The binder, a nanobody, covered a surface of an ABM domain-containing protein from Pseudomonadaceae where helices lie beside β-strands, exposing aliphatic and aromatic side chains as well as polar backbone groups.

Target sequence: MQYAEEIHTAIRFAFDPERRQALLEGLAPRLAACLASHQGLLESSLEVGTDGDWLVQRSRWRSPQAAHQALGDGSCGAQLLGEAIWRYGARSVWFE

Starting nanobody: EVQLVESGGGLVQAGGSLRLSCVASGIDYGLYFMAWYRQPPGNERDWVATIMSGITQYADSVKGRFTVSRDNAKNTLYLQMNSLEPEDTATYYCWDFILKIWGQGTLVTVSS

The two are predicted to dock like this:
């Protein structure tokens, strides 16, 4: 069953200051490109903490199924969420 | 309509184990972005564990004792709770991050 209702995801990456460059210059562009490759993505933006060590990838999706296609098992999104921690050193990845 | 239904709660002695289940209905995709929360009596709902496409994260108070997992063929999220302590007494809820819905909860009581 598919929902036709648009949904929003907000993925927060928290990190120590020494990891900021790796996340902003490494992870963020790859995640943006991955999400943009999916037709179900309607809007996307990156909010970067100016007084904190975090960033938030905000996305609007055509449906819950569209979000799962981009971020679910086997997708480039799923791989990048994992890499945020083990490759780029984020302390946490959190859906808001 | 999508619904989440928790089960597996009960009364257990300290040091014991329980496995909670959260069964999703009305979903034709996997349970990739899910969490467990708990609400101790008279307190706020606290985060316990998250599973996100194979990444698991745990609150410090449960690390090493609790394990979150899923079986997408059964649309079921699990929480294995070992070495239970009286402080683990709470109503446990599952949460779907994408749909932003809660289950109804299952009560766990850990006696000393």
């Amino acid at each position: 069953m598919q929902y036709a209702e648009e949904i929003h995801t907000a993925i927060r990456f928290a990190f120590d200051p020494e990891r900021r460059q790796a996340l902003l210059e490494g992870l963020a562009p790859r995640l943006a490109a991955c999400l943009a490759s999916h037709q179900g993505l309607l809007e996307s933006s990156l909010e970067v903490g100016t007084d904190g060590d975090w960033l938030v990838q905000r996305s609007r999706w055509r449906s819950p199924q569209a979000a799962h296609q981009a971020l679910g098992d086997g997708s480039c999104g799923a791989q990048l969420l994992g890499e945020a921690i083990w490759r780029y050193g984020a302390r946490s990845v959190w859906f808001e | 309509e999508v619904q989440l239904v928790e089960s597996g709660g009960g009364l257990v002695q300290a040091g014991g184990s329980l496995r909670l289940s959260c069964v999703a209905s009305g979903i034709d995709y996997g349970l990739y972005f899910m969490a467990w929360y708990r609400q101790p009596p008279g307190n706020e709902r606290d985060w316990v564990a998250t599973i996100m496409s194979g990444i698991t994260q745990y609150a410090d108070s449960v690390k090493g004792r609790f394990t979150v997992s899923r079986d997408n063929a059964k649309n079921t999220l699990y929480l294995q709770m070992n070495s239970l302590e009286p402080e683990d007494t709470a109503t446990y809820y599952c949460w779907d991050f994408i749909l932003k819905i809660w289950g109804q909860g299952t009560l766990v009581t850990v006696s000393s």

All structures and binding effects described here were computed, not measured. Residues are numbered sequentially along each chain rather than by an antibody scheme. Mutations were always in the binder and were made on the running best, initially the starting nanobody.

## Variant 1

Following G to N at position 30 and F to Y at 33 (CDR1), with S to D at 53 (CDR2), predicted binding was far weaker. F33 had rested against target L71, G72 and F95, and S53 against target A78. Added polarity may have suited these nonpolar partners poorly, but no reliable complex emerged to show this.

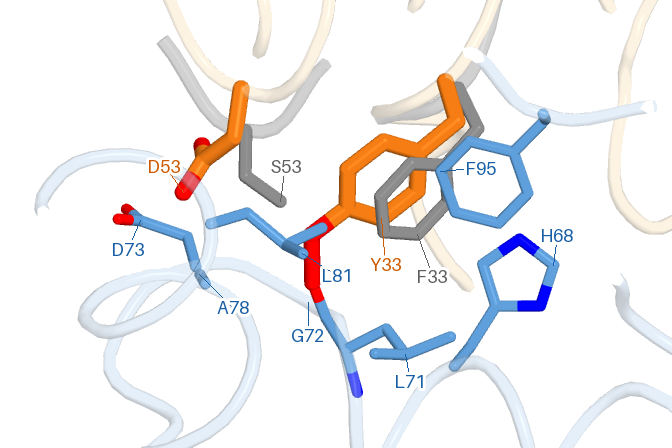
F to Y at 33 and S to D at 53 near target L71, G72, A78 and F95, with old side chains gray, new ones orange and target residues blue. Throughout, dashed lines are the polar contacts of just the one model drawn; only those that persist from model to model count as bonds in the text.

## Variant 2

With D to N at position 28 and G to Y at 30 (CDR1), plus F to G at 97 (CDR3), predicted affinity came out far behind the running best. Placement became uncertain. Positions 28 and 30 had made little contact, so removing the ring that covered target W94 and F95 was a plausible, unisolated cause.

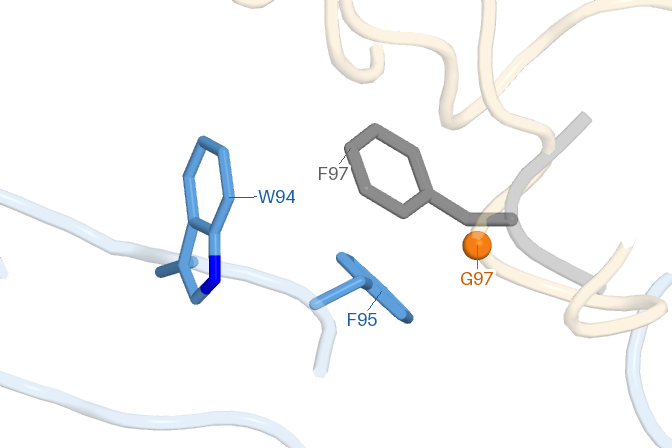
F to G at 97 beside target W94 and F95.

## Variant 3

Once D to R at position 28 and Y to D at 29 were in CDR1, modelled affinity was essentially unchanged. R28 only grazed target H68, while D29 kept tyrosine's contact with H68 but lost target P64. This edge apparently tolerated charge.

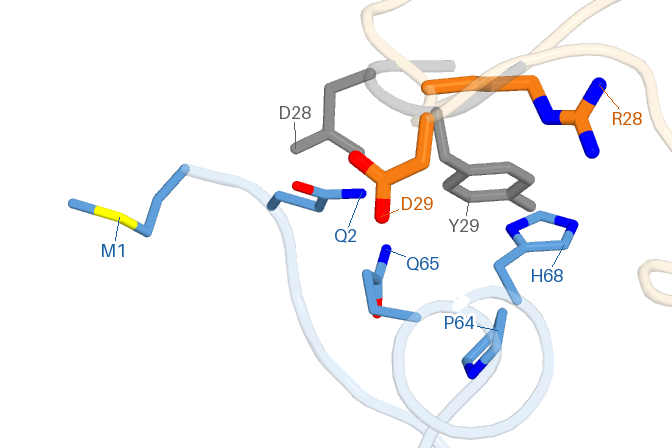
D to R at 28 and Y to D at 29 near target P64 and H68.

## Variant 4

With F to P at position 33, S to Y at 53 and Q to Y at 57 (CDR2), predicted affinity decreased sharply. The binder had no dependable placement. The mutations replaced a packing ring, added bulk beside target A78 and removed Q57, which hydrogen-bonded to the backbone of target V93. Any could have been responsible.

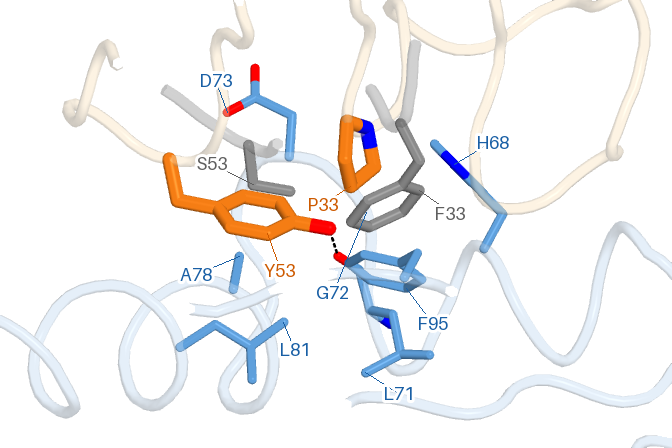
F to P at 33 and S to Y at 53 near target L71, A78 and F95.

## Variant 5

The variant with I to S at position 98 (CDR3) was predicted to perform far worse than the running best. I98 had nestled against target P64 and F95, and no convincing complex formed without it. Small, polar serine probably could not fill this hydrophobic site.

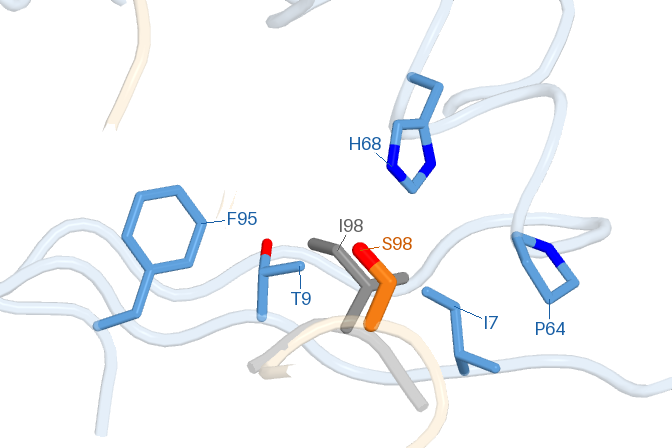
I to S at 98 near target P64 and F95, with the variant laid onto the earlier design's pose.

## Variant 6

Following S to L at position 53, I to L at 55 (CDR2) and I to L at 98, modelled binding was much weaker. Placement was unreliable. I55 had lain against target L81 and G82. All the new side chains were hydrophobic, suggesting that size or branching mattered at one or more of these sites.

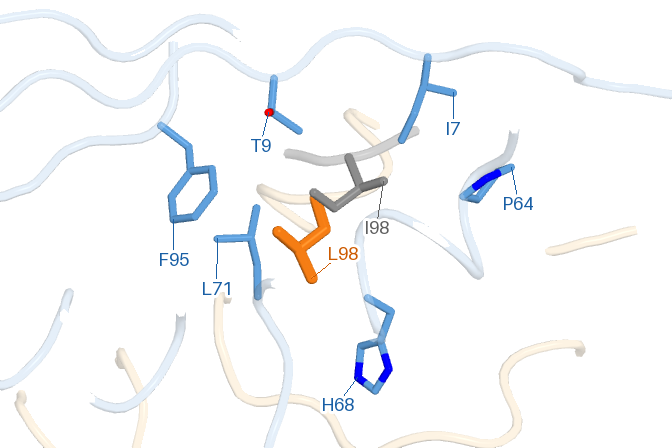
I to L at 98 near target P64 and F95.

## Variant 7

With Q to I at position 57, computed affinity came out far behind the running best. No trustworthy complex remained. Isoleucine's side chain cannot hydrogen-bond, so glutamine's link to the strand backbone at target V93 was probably an anchor.

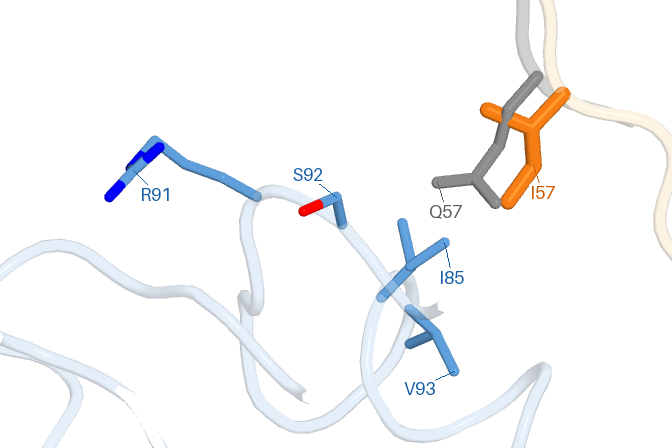
Q to I at 57 beside target S92 and V93.

## Variant 8

Once G to L at position 26 was in CDR1, predicted affinity was higher. Leucine merely brushed target Y3, where glycine had no steady contact. Elsewhere, binder framework N72 gained a hydrogen bond to target D73, while binder Y29 and Y37 lost target P64 and W94, respectively. The benefit may therefore have been indirect. This variant became the running best.

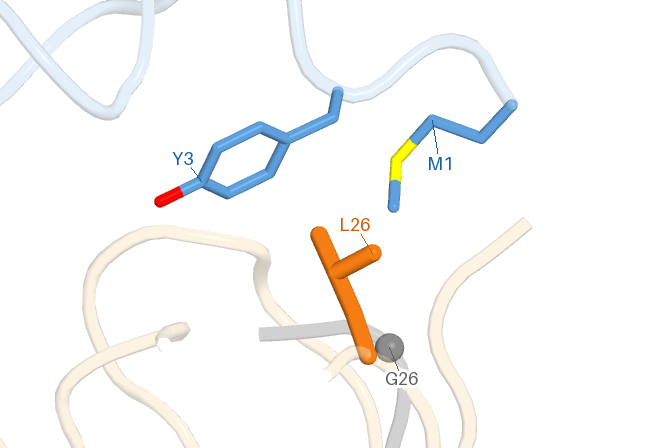
G to L at 26 near target M1 and Y3.

## Variant 9

With D to T at position 28, Y to F at 29 and F to I at 97, predicted affinity decreased steeply. Y29 had contacted target H68, and F97 target W94 and F95. The new complex was too uncertain to reveal which change mattered.

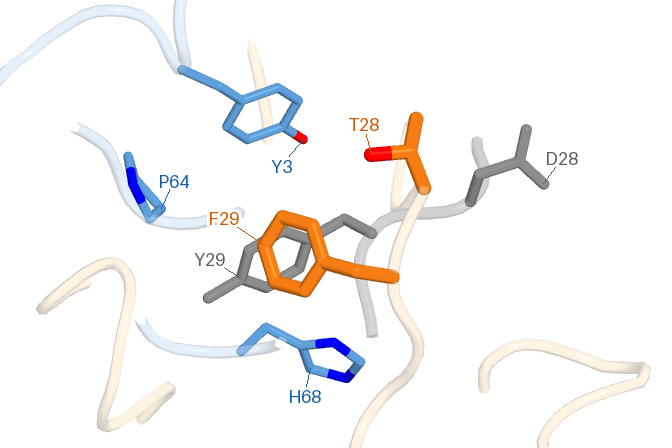
D to T at 28 and Y to F at 29 near target Y3, P64 and H68.

## Variant 10

The variant with G to S at position 54 (CDR2) and F to I at 97 was predicted to perform worse than the running best. S54 made no steady contact, and the smaller I97 kept target F95 but lost W94. Binder M52, S53 and N72 also lost contacts, suggesting a broader loosening.

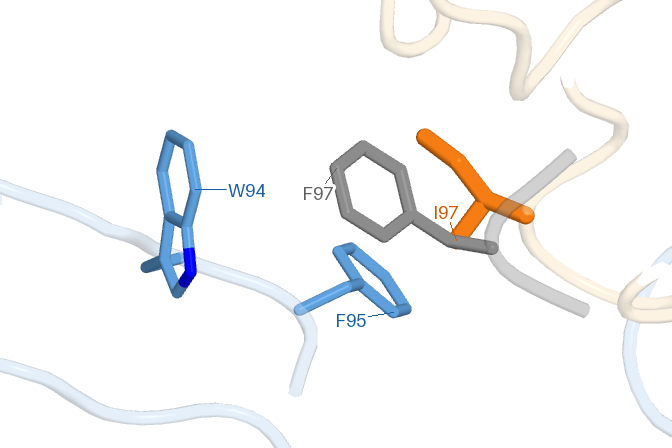
F to I at 97 beside target W94 and F95.

## Variant 11

Following Y to V at position 29 and I to V at 98, predicted binding was far weaker. Docking became unreliable. Shorter valine may have underfilled I98's site against target I7, P64 and F95, although the ring facing target H68 was removed too.

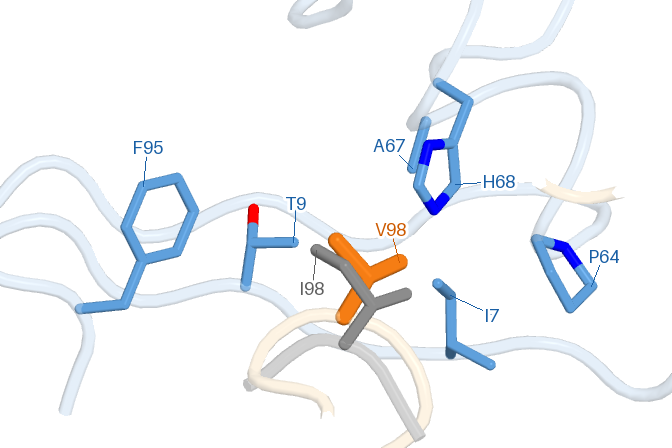
I to V at 98 near target I7, P64 and F95.

## Variant 12

With L to G at position 26 and M to L at 52 (CDR2), modelled affinity came out about even with the running best. Leucine preserved methionine's hydrophobic packing against target V93, W94 and F95. Target D73 exchanged its hydrogen bond with binder N72 for one with binder S53. Neither mutation was kept.

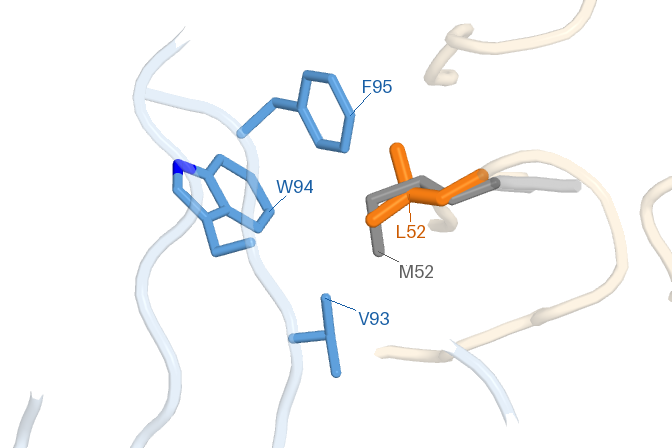
M to L at 52 beside target V93, W94 and F95.

## Variant 13

Once F to L at position 33, M to L at 52 and G to S at 54 were in place, predicted affinity was higher. L33 retained target L71 and F95 but released H68 and G72. L52 retained target V93 and F95 but released W94, and S54 lightly touched target A78, G82 and W86. Binder I55 gained target V93, and binder I98 gained target A67. Compact leucines may have let the loops settle better, though no mutation was isolated. All three were carried forward.

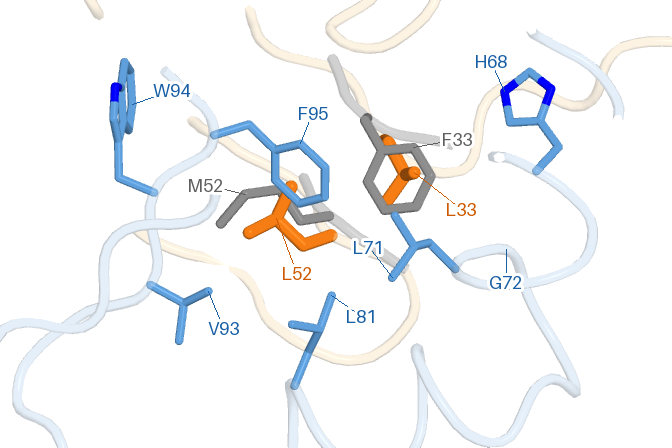
F to L at 33 and M to L at 52 near target L71, V93 and F95.

## Variant 14

With G to R at position 30 and I to T at 98, computed affinity decreased greatly. No credible complex formed. Threonine brought a hydroxyl where isoleucine had met target P64, A67 and H68, a likely mismatch, but bulky arginine near target H68 could also have contributed.

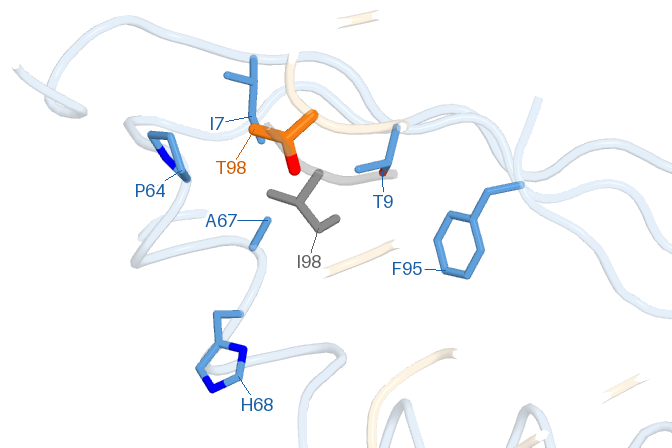
I to T at 98 near target P64, A67 and H68.

## Variant 15

The variant with Y to G at position 32 (CDR1) and F to I at 97 was predicted to perform better than the running best. Tyrosine's packing against target G72 and D73 gave way to a faint D73 contact, and I97 again kept only target F95. Target D73 gained a hydrogen bond from binder S53 and a salt bridge with framework R70, while binder S53 and I55 lost other contacts. Removing the tyrosine may have opened access to the aspartate. Both mutations were kept; I97's mixed history suggested a dependence on context.

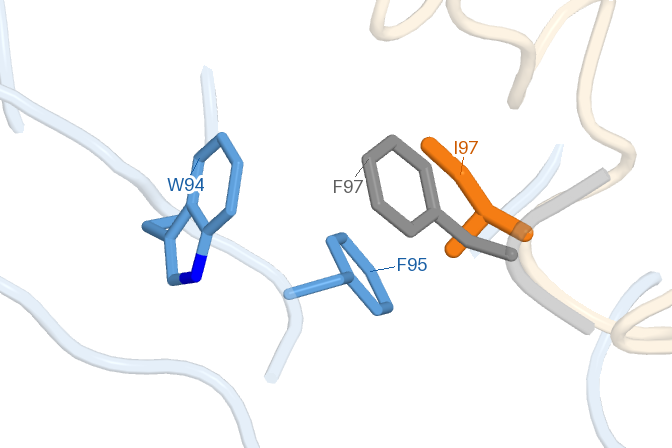
F to I at 97 beside target W94 and F95.

## Variant 16

Following T to P at position 50 (CDR2), predicted binding was much weaker. Only a marginal touch on target W94 disappeared, and binder L52 and S54 gained contacts, so contacts did not explain the drop. Proline, lacking a backbone NH, may have distorted the base of the loop.

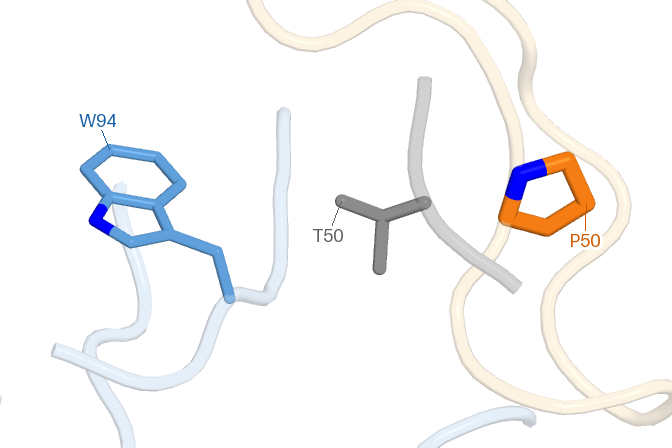
T to P at 50 near target W94.

## Variant 17

With Y to H at position 29, modelled affinity came out roughly even with the running best. Histidine kept the packing against target H68 and added a hydrogen bond to it, apparently without net benefit. It was not retained.

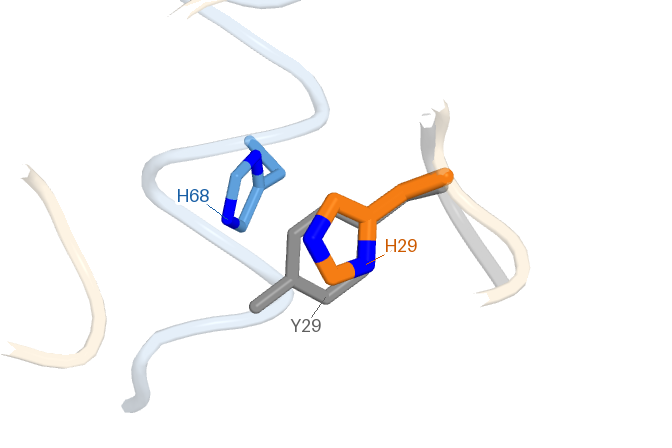
Y to H at 29 beside target H68.

## Variant 18

Once L to D at position 33, L to S at 52 and I to D at 97 were in the sequence, predicted affinity was far lower. The binder lacked a reliable placement. Each original side chain had contacted target F95, and charged or polar replacements probably dismantled that hydrophobic cluster.

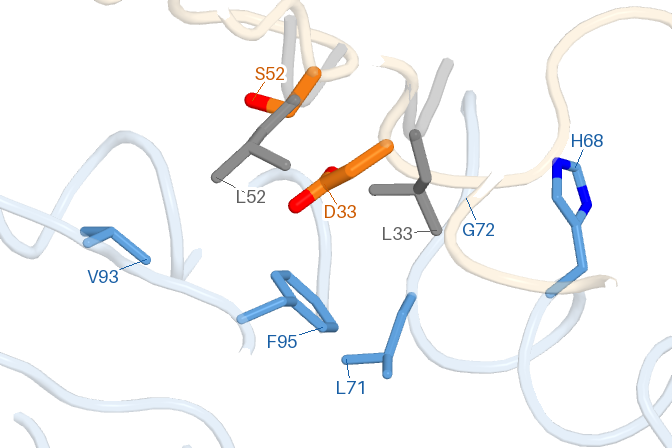
L to D at 33 and L to S at 52 near target L71, V93 and F95, with the variant laid onto the earlier design's pose.

## Variant 19

With Q to E at position 57 and I to F at 97, predicted affinity decreased sharply. The complex became uncertain. Glutamate lacks glutamine's amide donor and may have broken the bond to the backbone of target V93, although the restored ring beside target F95 could also have fitted poorly.

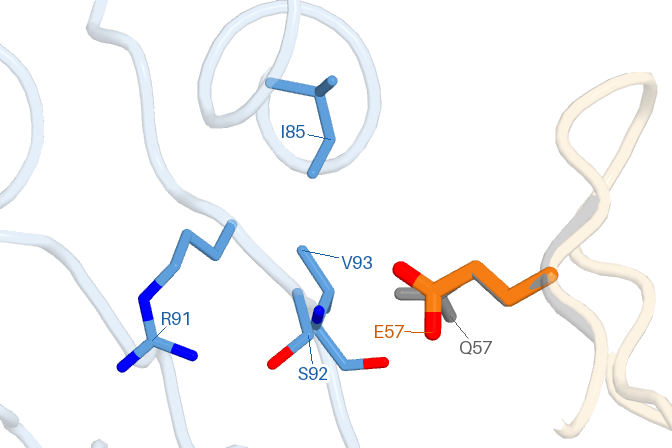
Q to E at 57 near target S92 and V93, with the variant laid onto the earlier design's pose.

## Overall best design

Variant 15 was the overall best, with a confidently modelled interface and predicted binding far stronger than at the start. It carried L26, G32, L33, L52, S54 and I97.

Final nanobody: EVQLVESGGGLVQAGGSLRLSCVASLIDYGLGLMAWYRQPPGNERDWVATILSSITQYADSVKGRFTVSRDNAKNTLYLQMNSLEPEDTATYYCWDIILKIWGQGTLVTVSS

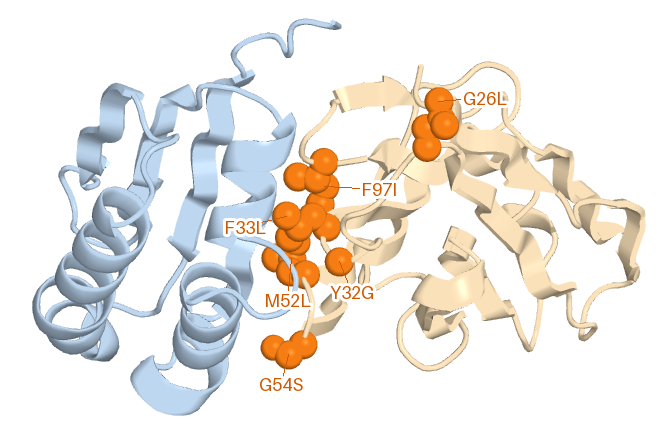
The whole final complex, with the target pale blue, the binder pale orange and side chains that differ from the start as orange spheres.

## What the predictions favored

The predictions favored aliphatic side chains at binder positions 33, 52 and 97 around target F95, and isoleucine at 98 against target P64 and A67. Binder W47 covered target W94, while binder S54 and I55 met target W86. Polar anchoring came from binder Q57 and K100 to the backbone of target V93 and H8, and from binder S53, R70 and N72 to target D73, with glycine at 32 possibly making room. Leucine at 26 helped despite little contact, and position 29 tolerated some variation.

The predictions argued against proline at 50, polar or charged residues around target F95, and replacing Q57 or I98. Every variant that altered either of those two fared far worse, although only isoleucine at 57 and serine at 98 were tested alone.